The binding site on Avd, a diversity-generating retroelement protein from Chloroflexota, poses a problem of mixed chemistry: its largely helical surface intersperses aromatic and aliphatic side chains with amides and charges. A binder has to cover the nonpolar groups without stranding the polar ones away from water.

Target sequence: MSESPIFVKTYDLIQWLLPRTLKFSREYRFALAVPIQNHAFALQRCLIEAARANEKRETAYHLRQADVELTLLRYKIRLSRDLRVLNFQGYEHAGRLIDEVGRLLGGWMKQRGVDDAKAS

Starting 66-residue minibinder: DDEERAILSNFMSYMDYLLGISSGKLSKEEIEEILEEFKEALKEGDPETAVKKFIKLDRKVVRAFQ

Folding the sequences together gives this model.
């Protein structure tokens, strides 16, 4: 199977993260669980759409949106640790999964000339 | 409760997206079997099993997409 690594790592992230969000305490479900799920789904969707796009401009748009979603996911995961909804080990594991996706995303963006250094 | 409903609604919404992109790439029987298992888990009040079936579908669609 010649699966693209970024889709494999995004699946690994989803597979681990989604069951965990079911265990968030009730008071954090709207504030954390739902947004985390939405960011994870949007991340995967943006990657799929980037791969499906026929034009460089569409690919670049979806890759930038994927990067935004990954960043927001990372923030919510850190907030989940800070509020003690995730313990330190869960936070670190989620962080490793996010970092792996981020490295692959960064490589894809660089390959397509989607520069973030001068996005101003 | 409203929180669980929101979580399941997210899963169902994204499942619809996955089904849309799988059209013509996966057999109708493969998809329908997983969907029925997912629906049955929800009917039985077993959200953990429902999430497992969702993850199985996600895997199949993404692999077939590539």
């Amino acid at each position: 199977m010649s699966e693209s690594p970024i889709f494999v790592k995004t699946y690994d992230l989803i597979q681990w993260l989604l069951p965990r969000t079911l265990k968030f305490s009730r008071e954090y479900r709207f504030a954390l669980a739902v947004p985390i799920q939405n960011h994870a789904f949007a991340l995967q969707r943006c990657l799929i759409e980037a791969a499906r796009a026929n034009e460089k401009r569409e690919t670049a748009y979806h890759l930038r949106q994927a990067d935004v979603e990954l960043t927001l996911l990372r923030y919510k995961i850190r907030l989940s640790r800070d509020l003690r909804v995730l313990n330190f080990q869960g936070y670190e594991h989620a962080g490793r999964l996010i970092d792996e996706v981020g490295r692959l995303l960064g490589g894809w963006m660089k390959q397509r000339g989607v520069d973030d250094a001068k996005a101003s | 409760d409203d929180e669980e409903r929101a979580i399941l609604s997210n899963f169902m919404s994204y499942m619809d997206y996955l089904l849309g992109i799988s059209s013509g790439k996966l057999s109708k029987e493969e998809i329908e079997e997983i969907l029925e298992e997912f629906k049955e888990a929800l009917k039985e009040g077993d959200p953990e099993t429902a999430v497992k079936k969702f993850i199985k579908l996600d895997r199949k669609v993404v692999r077939a997409f590539q």

All structures and effects on binding described here are computed, not measured. Each candidate edits the current lead, initially the starting design. Edited residues belong to the binder, and the partners they contact belong to the target.

## Candidate 1

The edits are N to I at position 10 and Y to F at position 14. N10 hydrogen-bonds to target N38, while Y14 lies against F41 and bonds to Q44 and the R45 backbone. Predicted affinity decreases sharply. Both replacements pack against the target but make no hydrogen bonds, suggesting that nonpolar contact is a poor substitute here.

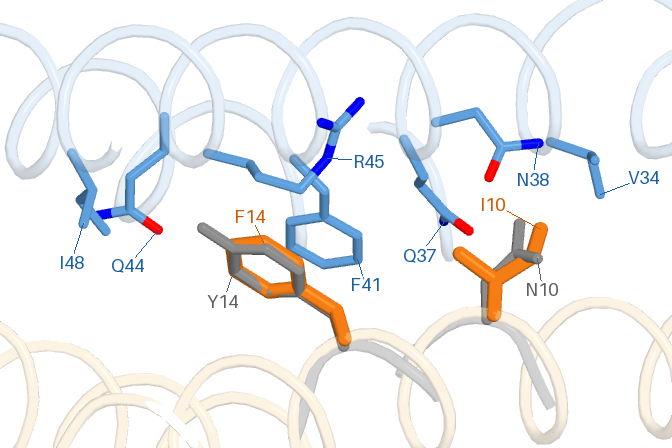
Edits at positions 10 and 14 (old side chains gray, new orange) beside target N38, F41 and Q44 (blue). Dashes in these pictures mark polar contacts in a single prediction; the text counts only contacts that most of the models share.

## Candidate 2

Y to F at position 14 recurs, with V to Q at position 51 and F to W at position 54. V51 touches target L18, P19 and L22; F54 touches L18 and F41. The candidate ranks far lower and has no reliable bound model. The missing hydroxyl, added polarity or larger ring could each be responsible.

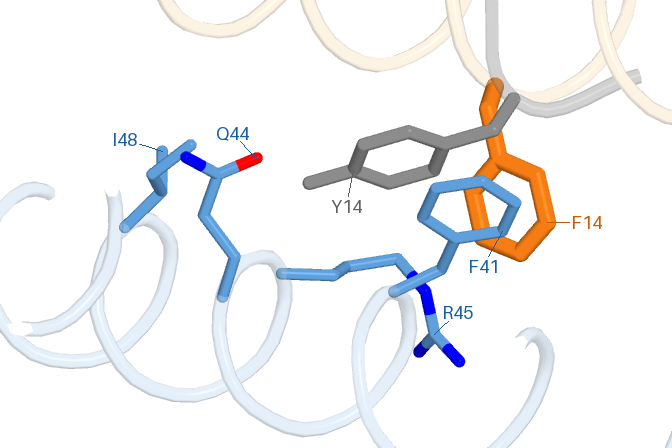
Y to F at position 14, overlaid on the lead's pose near target F41, Q44 and R45.

## Candidate 3

G to E at position 20 accompanies D to H at position 58. G20 has no consistent partner, whereas D58 hydrogen-bonds to target Q44. A large predicted loss follows. E20 remains unengaged and H58 meets Y11 instead. Binder Y14 also loses Q44, and R59 its salt bridge to target E3, so a disrupted polar network is plausible.

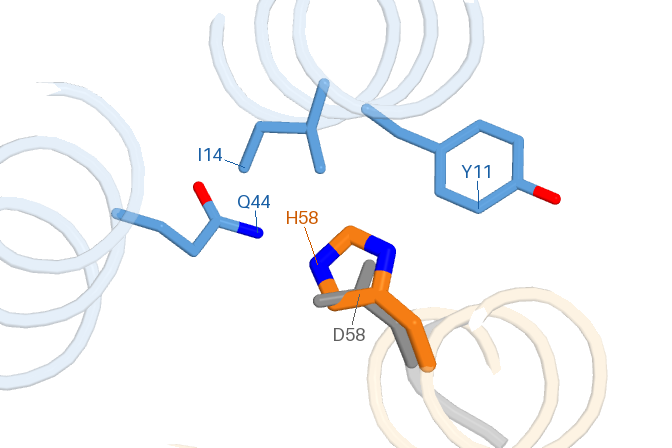
D to H at position 58, with target Y11, I14 and Q44.

## Candidate 4

D to M at position 2 and N to A at position 10 replace residues that contact target F30 and N38, respectively. The pair scores far below the current lead, and its placement is uncertain. Removing the N10 amide may contribute, as in candidate 1, although neither candidate isolates it.

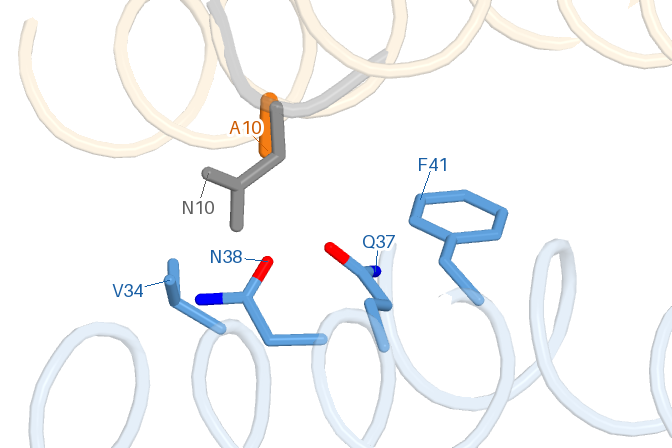
N to A at position 10, near target V34, N38 and F41.

## Candidate 5

Helix 3 receives I to L at position 55 and F to L at position 65. I55 contacts target Y11, Q15 and P19; F65 contacts F7, I48, A51 and R52. Predicted affinity increases, and this becomes the current lead. L55 exchanges P19 for I14, while L65 retains I48 and R52. Binder N10 gains a bond to the V34 backbone, although Y14 loses its bond to Q44. The leucines may let the helices seat more comfortably.

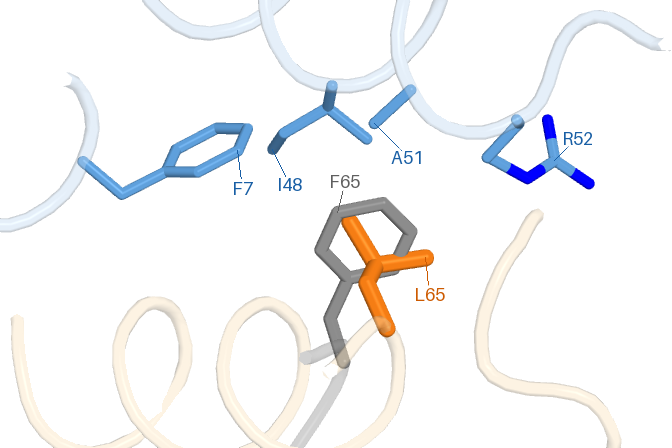
F to L at position 65, among target F7, I48, A51 and R52.

## Candidate 6

This candidate combines D to I at position 2, A to R at position 6 and Y to L at position 17. D2 and A6 rest on target F30; Y17 touches R45 and I48 and hydrogen-bonds to E49. It ranks far lower, without a dependable pose. Crowding at F30 or loss of the E49 bond could explain this.

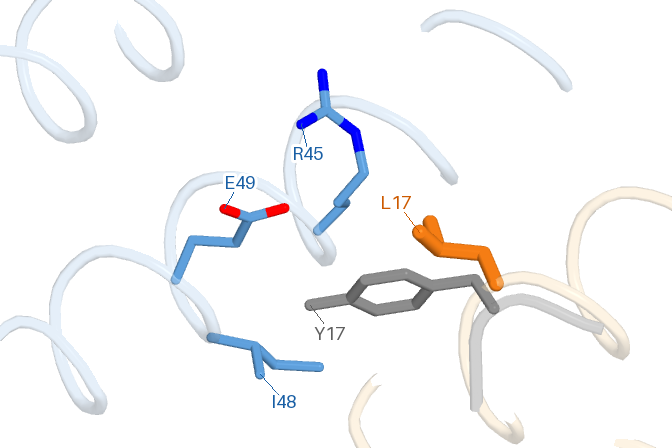
Y to L at position 17, facing target R45, I48 and E49.

## Candidate 7

The edits are F to L at position 11 and P to E at position 47. F11 contacts target L18, L22, Q37 and F41; P47 contacts P19, L22 and K23. The result is a predicted gain, and both carry forward. L11 keeps only F41, while E47 touches L22 and forms a salt bridge with R29. Binder Y14 now bonds to Q44 and the F41 and R45 backbones. Both the charge pair and a closer approach of helix 1 are possible causes.

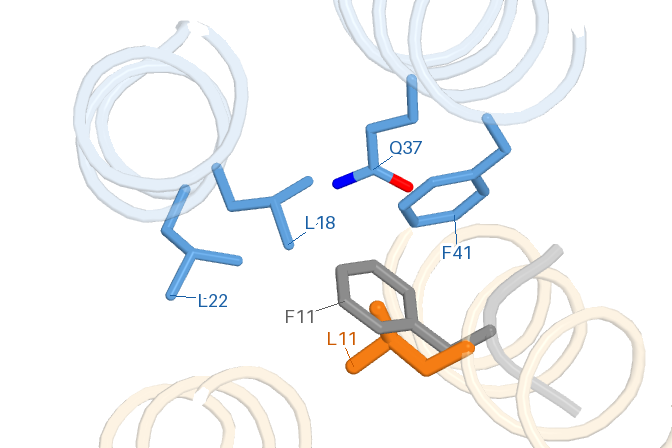
F to L at position 11, with target L18, L22, Q37 and F41.

## Candidate 8

E to Q at position 3 joins D to I at position 58. Binder E3 lies against target R29 and F30; D58 touches Y11 and bonds to Q44. The candidate scores below the current lead. Q3 keeps F30 and bonds to the R26 backbone, while I58 keeps only Y11. Binder Y14 and Q66 lose their bonds to the target backbone, again suggesting weakened polar anchoring.

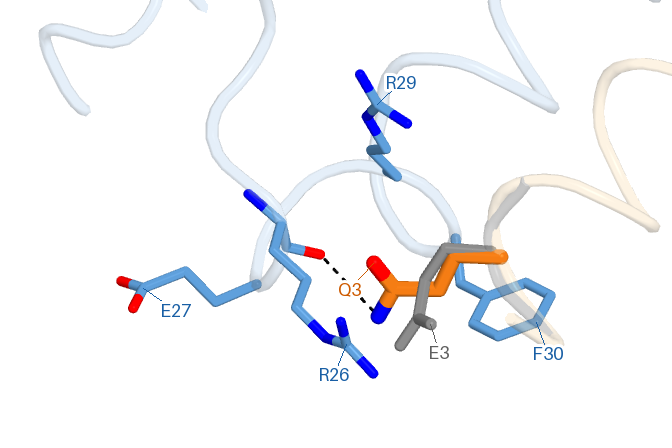
E to Q at position 3, near target R26, R29 and F30.

## Candidate 9

The edits are I to F at position 21, L to F at position 55 and R to E at position 63. I21 touches target I48; L55 sits among Y11, I14, Q15 and L18, its backbone bonded to Y11; R63 pairs with target E3. Predicted affinity decreases greatly. Both rings find packing partners, but that backbone bond disappears, as do the salt bridges from positions 47 and 63. Repulsion between E63 and target E3 may contribute.

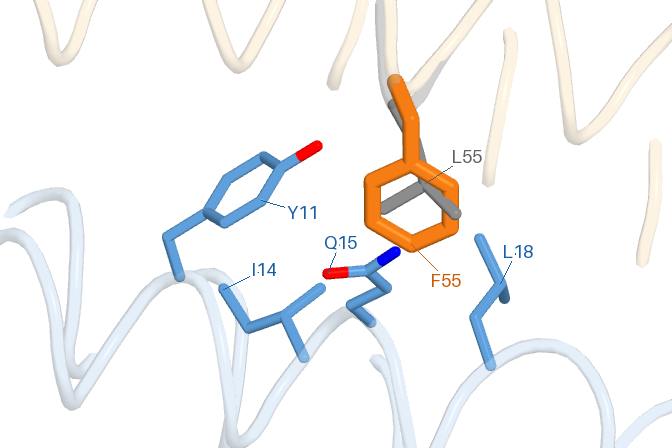
L to F at position 55, among target Y11, I14, Q15 and L18.

## Candidate 10

E to W at position 4 and E to M at position 48 accompany L to H at position 55. E4 and E48 only graze target R29 and L22, respectively; L55 occupies the patch around I14. The predicted loss is large. W4 reaches L22 and M48 reaches P19. H55 keeps leucine's neighbours but not the Y11 bond, and binder Y14 loses its bonds to the target backbone. A polar ring may suit the I14 patch poorly.

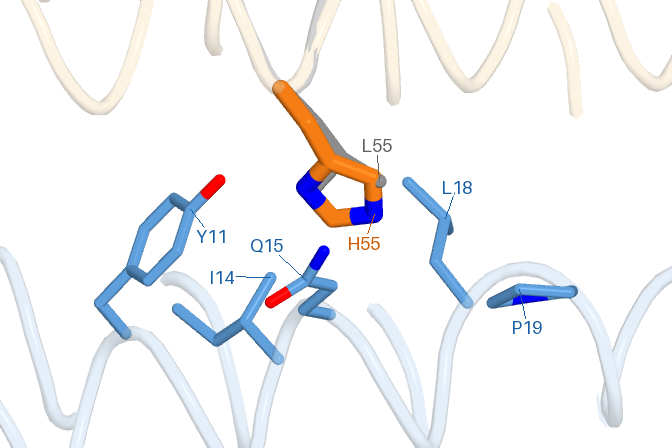
L to H at position 55, beside target Y11, I14, Q15 and L18.

## Candidate 11

E to Q at position 3 returns with L to E at position 65. Binder E3 contacts target R29 and F30, and L65 brushes I48 and R52. The ranking is essentially unchanged, and neither edit is kept. Q3 retains F30, while E65 forms a salt bridge with R52. This points to position 58 as the liability in candidate 8, unless the new bridge masks a cost of Q3.

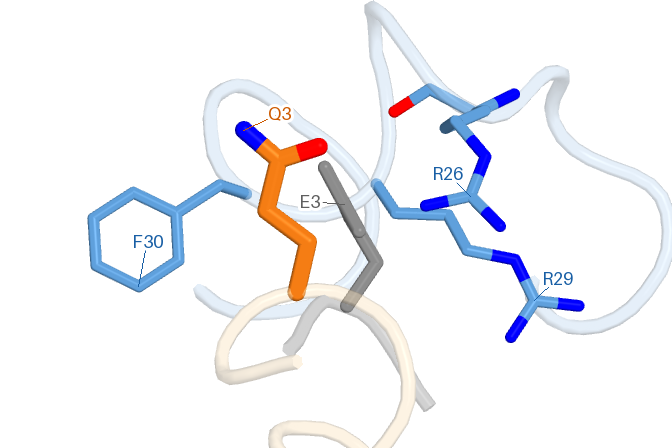
E to Q at position 3, with target R26, R29 and F30.

## Candidate 12

The edits are E to S at position 47 and V to P at position 62. E47 engages target L22 and R29, and V62 rests on F7. Together they are predicted to destabilize the complex strongly. The L22 and F7 contacts persist, but the R29 salt bridge is gone. Proline, lacking a backbone NH, may also strain helix 3.

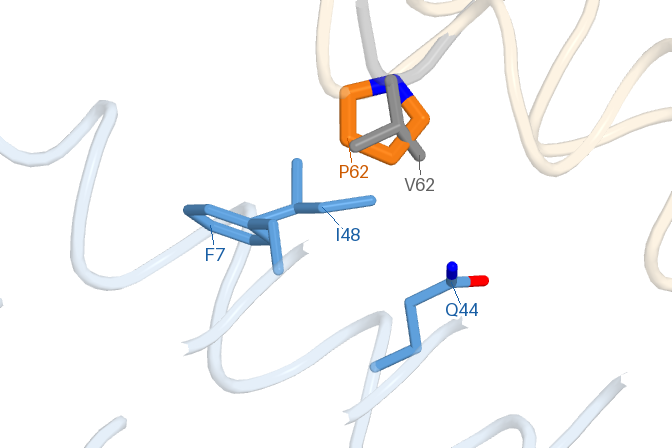
V to P at position 62, near target F7, Q44 and I48.

## Candidate 13

L to W at position 55 accompanies Q to W at position 66. L55 fills the patch around target I14; Q66 touches target E3 and F7 and bonds to the S4 backbone. The candidate scores far below the current lead. No trustworthy pose emerges, so excess bulk is only a possible explanation.

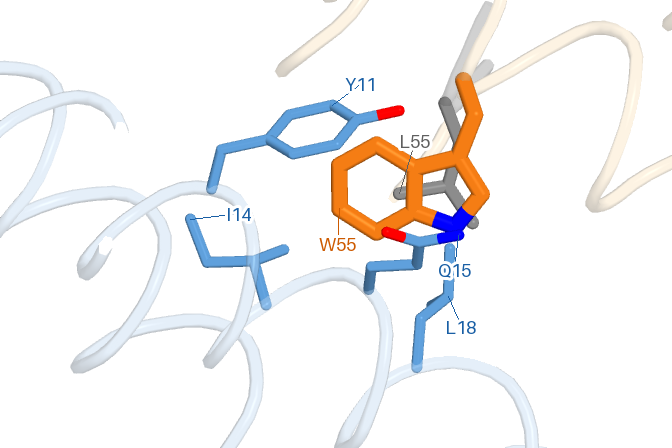
L to W at position 55, with target Y11, I14, Q15 and L18.

## Candidate 14

The edits are E to T at position 4, I to V at position 21 and V to A at position 51. E4 grazes target R29, I21 touches I48, and V51 contacts L18, P19 and L22. The candidate ranks higher and becomes the current lead. T4 stays marginal, V21 shifts to R52, and A51 keeps L18. Binder L11 regains L18, while K25 approaches the like-charged R52. Smaller side chains may ease the fit, but the contacts offer no clear explanation.

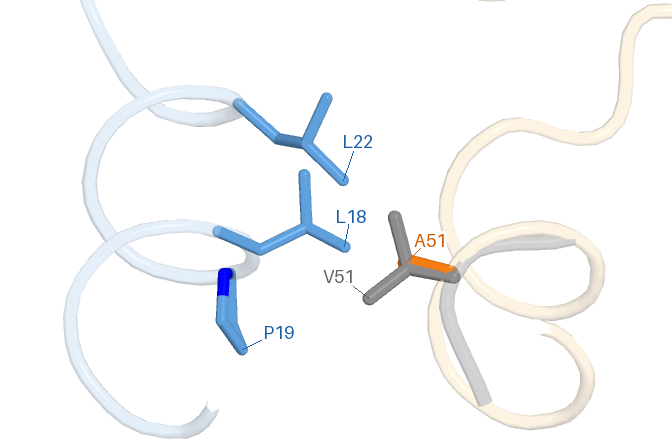
V to A at position 51, beside target L18, P19 and L22.

## Candidate 15

E to Y at position 47 joins F to D at position 54. E47 touches target L22 and pairs with R29; F54 lies against L18 and F41. Predicted affinity decreases steeply, and the binding geometry is unresolved. Removing a salt bridge and placing a carboxylate against nonpolar residues are both plausible costs.

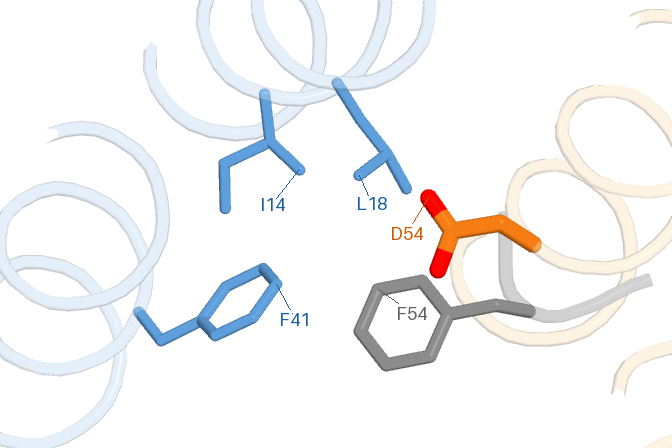
F to D at position 54, overlaid on the lead's pose near target I14, L18 and F41.

## Candidate 16

This candidate combines L to K at position 18, F to L at position 54 and L to V at position 65. Binder L18 skims target Q44 and I48, F54 contacts target L18 and F41, and L65 touches I48. It ranks far lower, with no convincing placement. Reduced nonpolar coverage or a partly buried lysine could account for this.

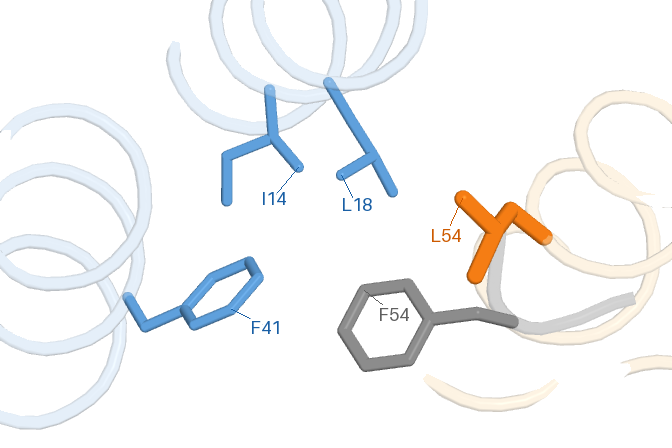
F to L at position 54, overlaid on the lead's pose beside target I14, L18 and F41.

## Candidate 17

The edits are E to R at position 3 and Y to H at position 17. Binder E3 now pairs with target R26 and touches R29 and F30; Y17 touches R45 and bonds to E49. A large predicted loss results. R3 keeps those neighbours and bonds to the R26 backbone, but the salt bridge is gone, and H17 keeps only R45. Repulsion among arginines and the missing E49 bond are likely factors.

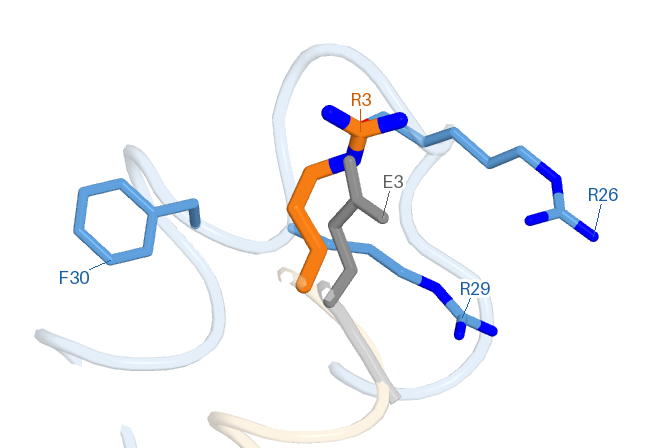
E to R at position 3, facing target R26, R29 and F30.

## What the predictions favor

Candidate 14 is the best design overall and ranks far higher than the start, with a confidently modelled interface. It carries T4, L11, V21, E47, A51, L55 and L65.

Final sequence: DDETRAILSNLMSYMDYLLGVSSGKLSKEEIEEILEEFKEALKEGDEETAAKKFLKLDRKVVRALQ

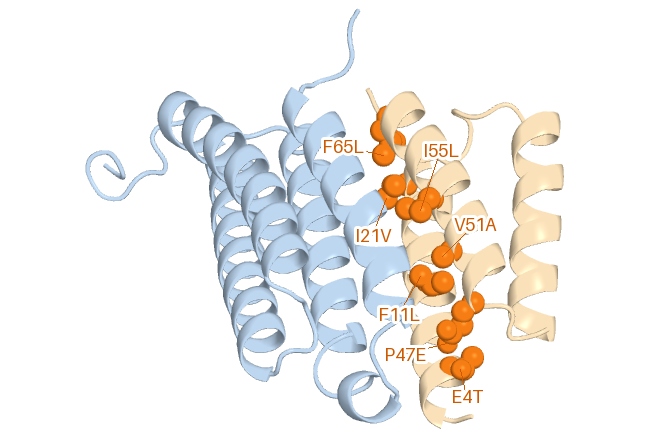
The final complex, with the target pale blue, the binder pale orange and side chains that differ from the start as orange spheres.

Because the edits come in groups, preferences at single positions are inferences. For the nonpolar centre, around target Y11, I14, L18 and F41, the predictions favor phenylalanine at binder position 54, leucines at 11 and 55, and a small residue at 51. Modest aliphatic side chains at 21, 62 and 65 cover target R52, F7 and I48, respectively.

The favored polar residues have matching partners. Binder N10 hydrogen-bonds to target N38, Y14 and D58 to Q44, Y17 to E49, and Q66 to the S4 backbone. Acids at binder positions 1, 3 and 47 complement target R26 and R29, while arginines at 59 and 63 complement target E3.

The predictions disfavor trading these hydrogen bonds for nonpolar contact, reversing the charge at 3 or 63, putting a ring at 55, replacing F54, or introducing proline at 62 within the helix.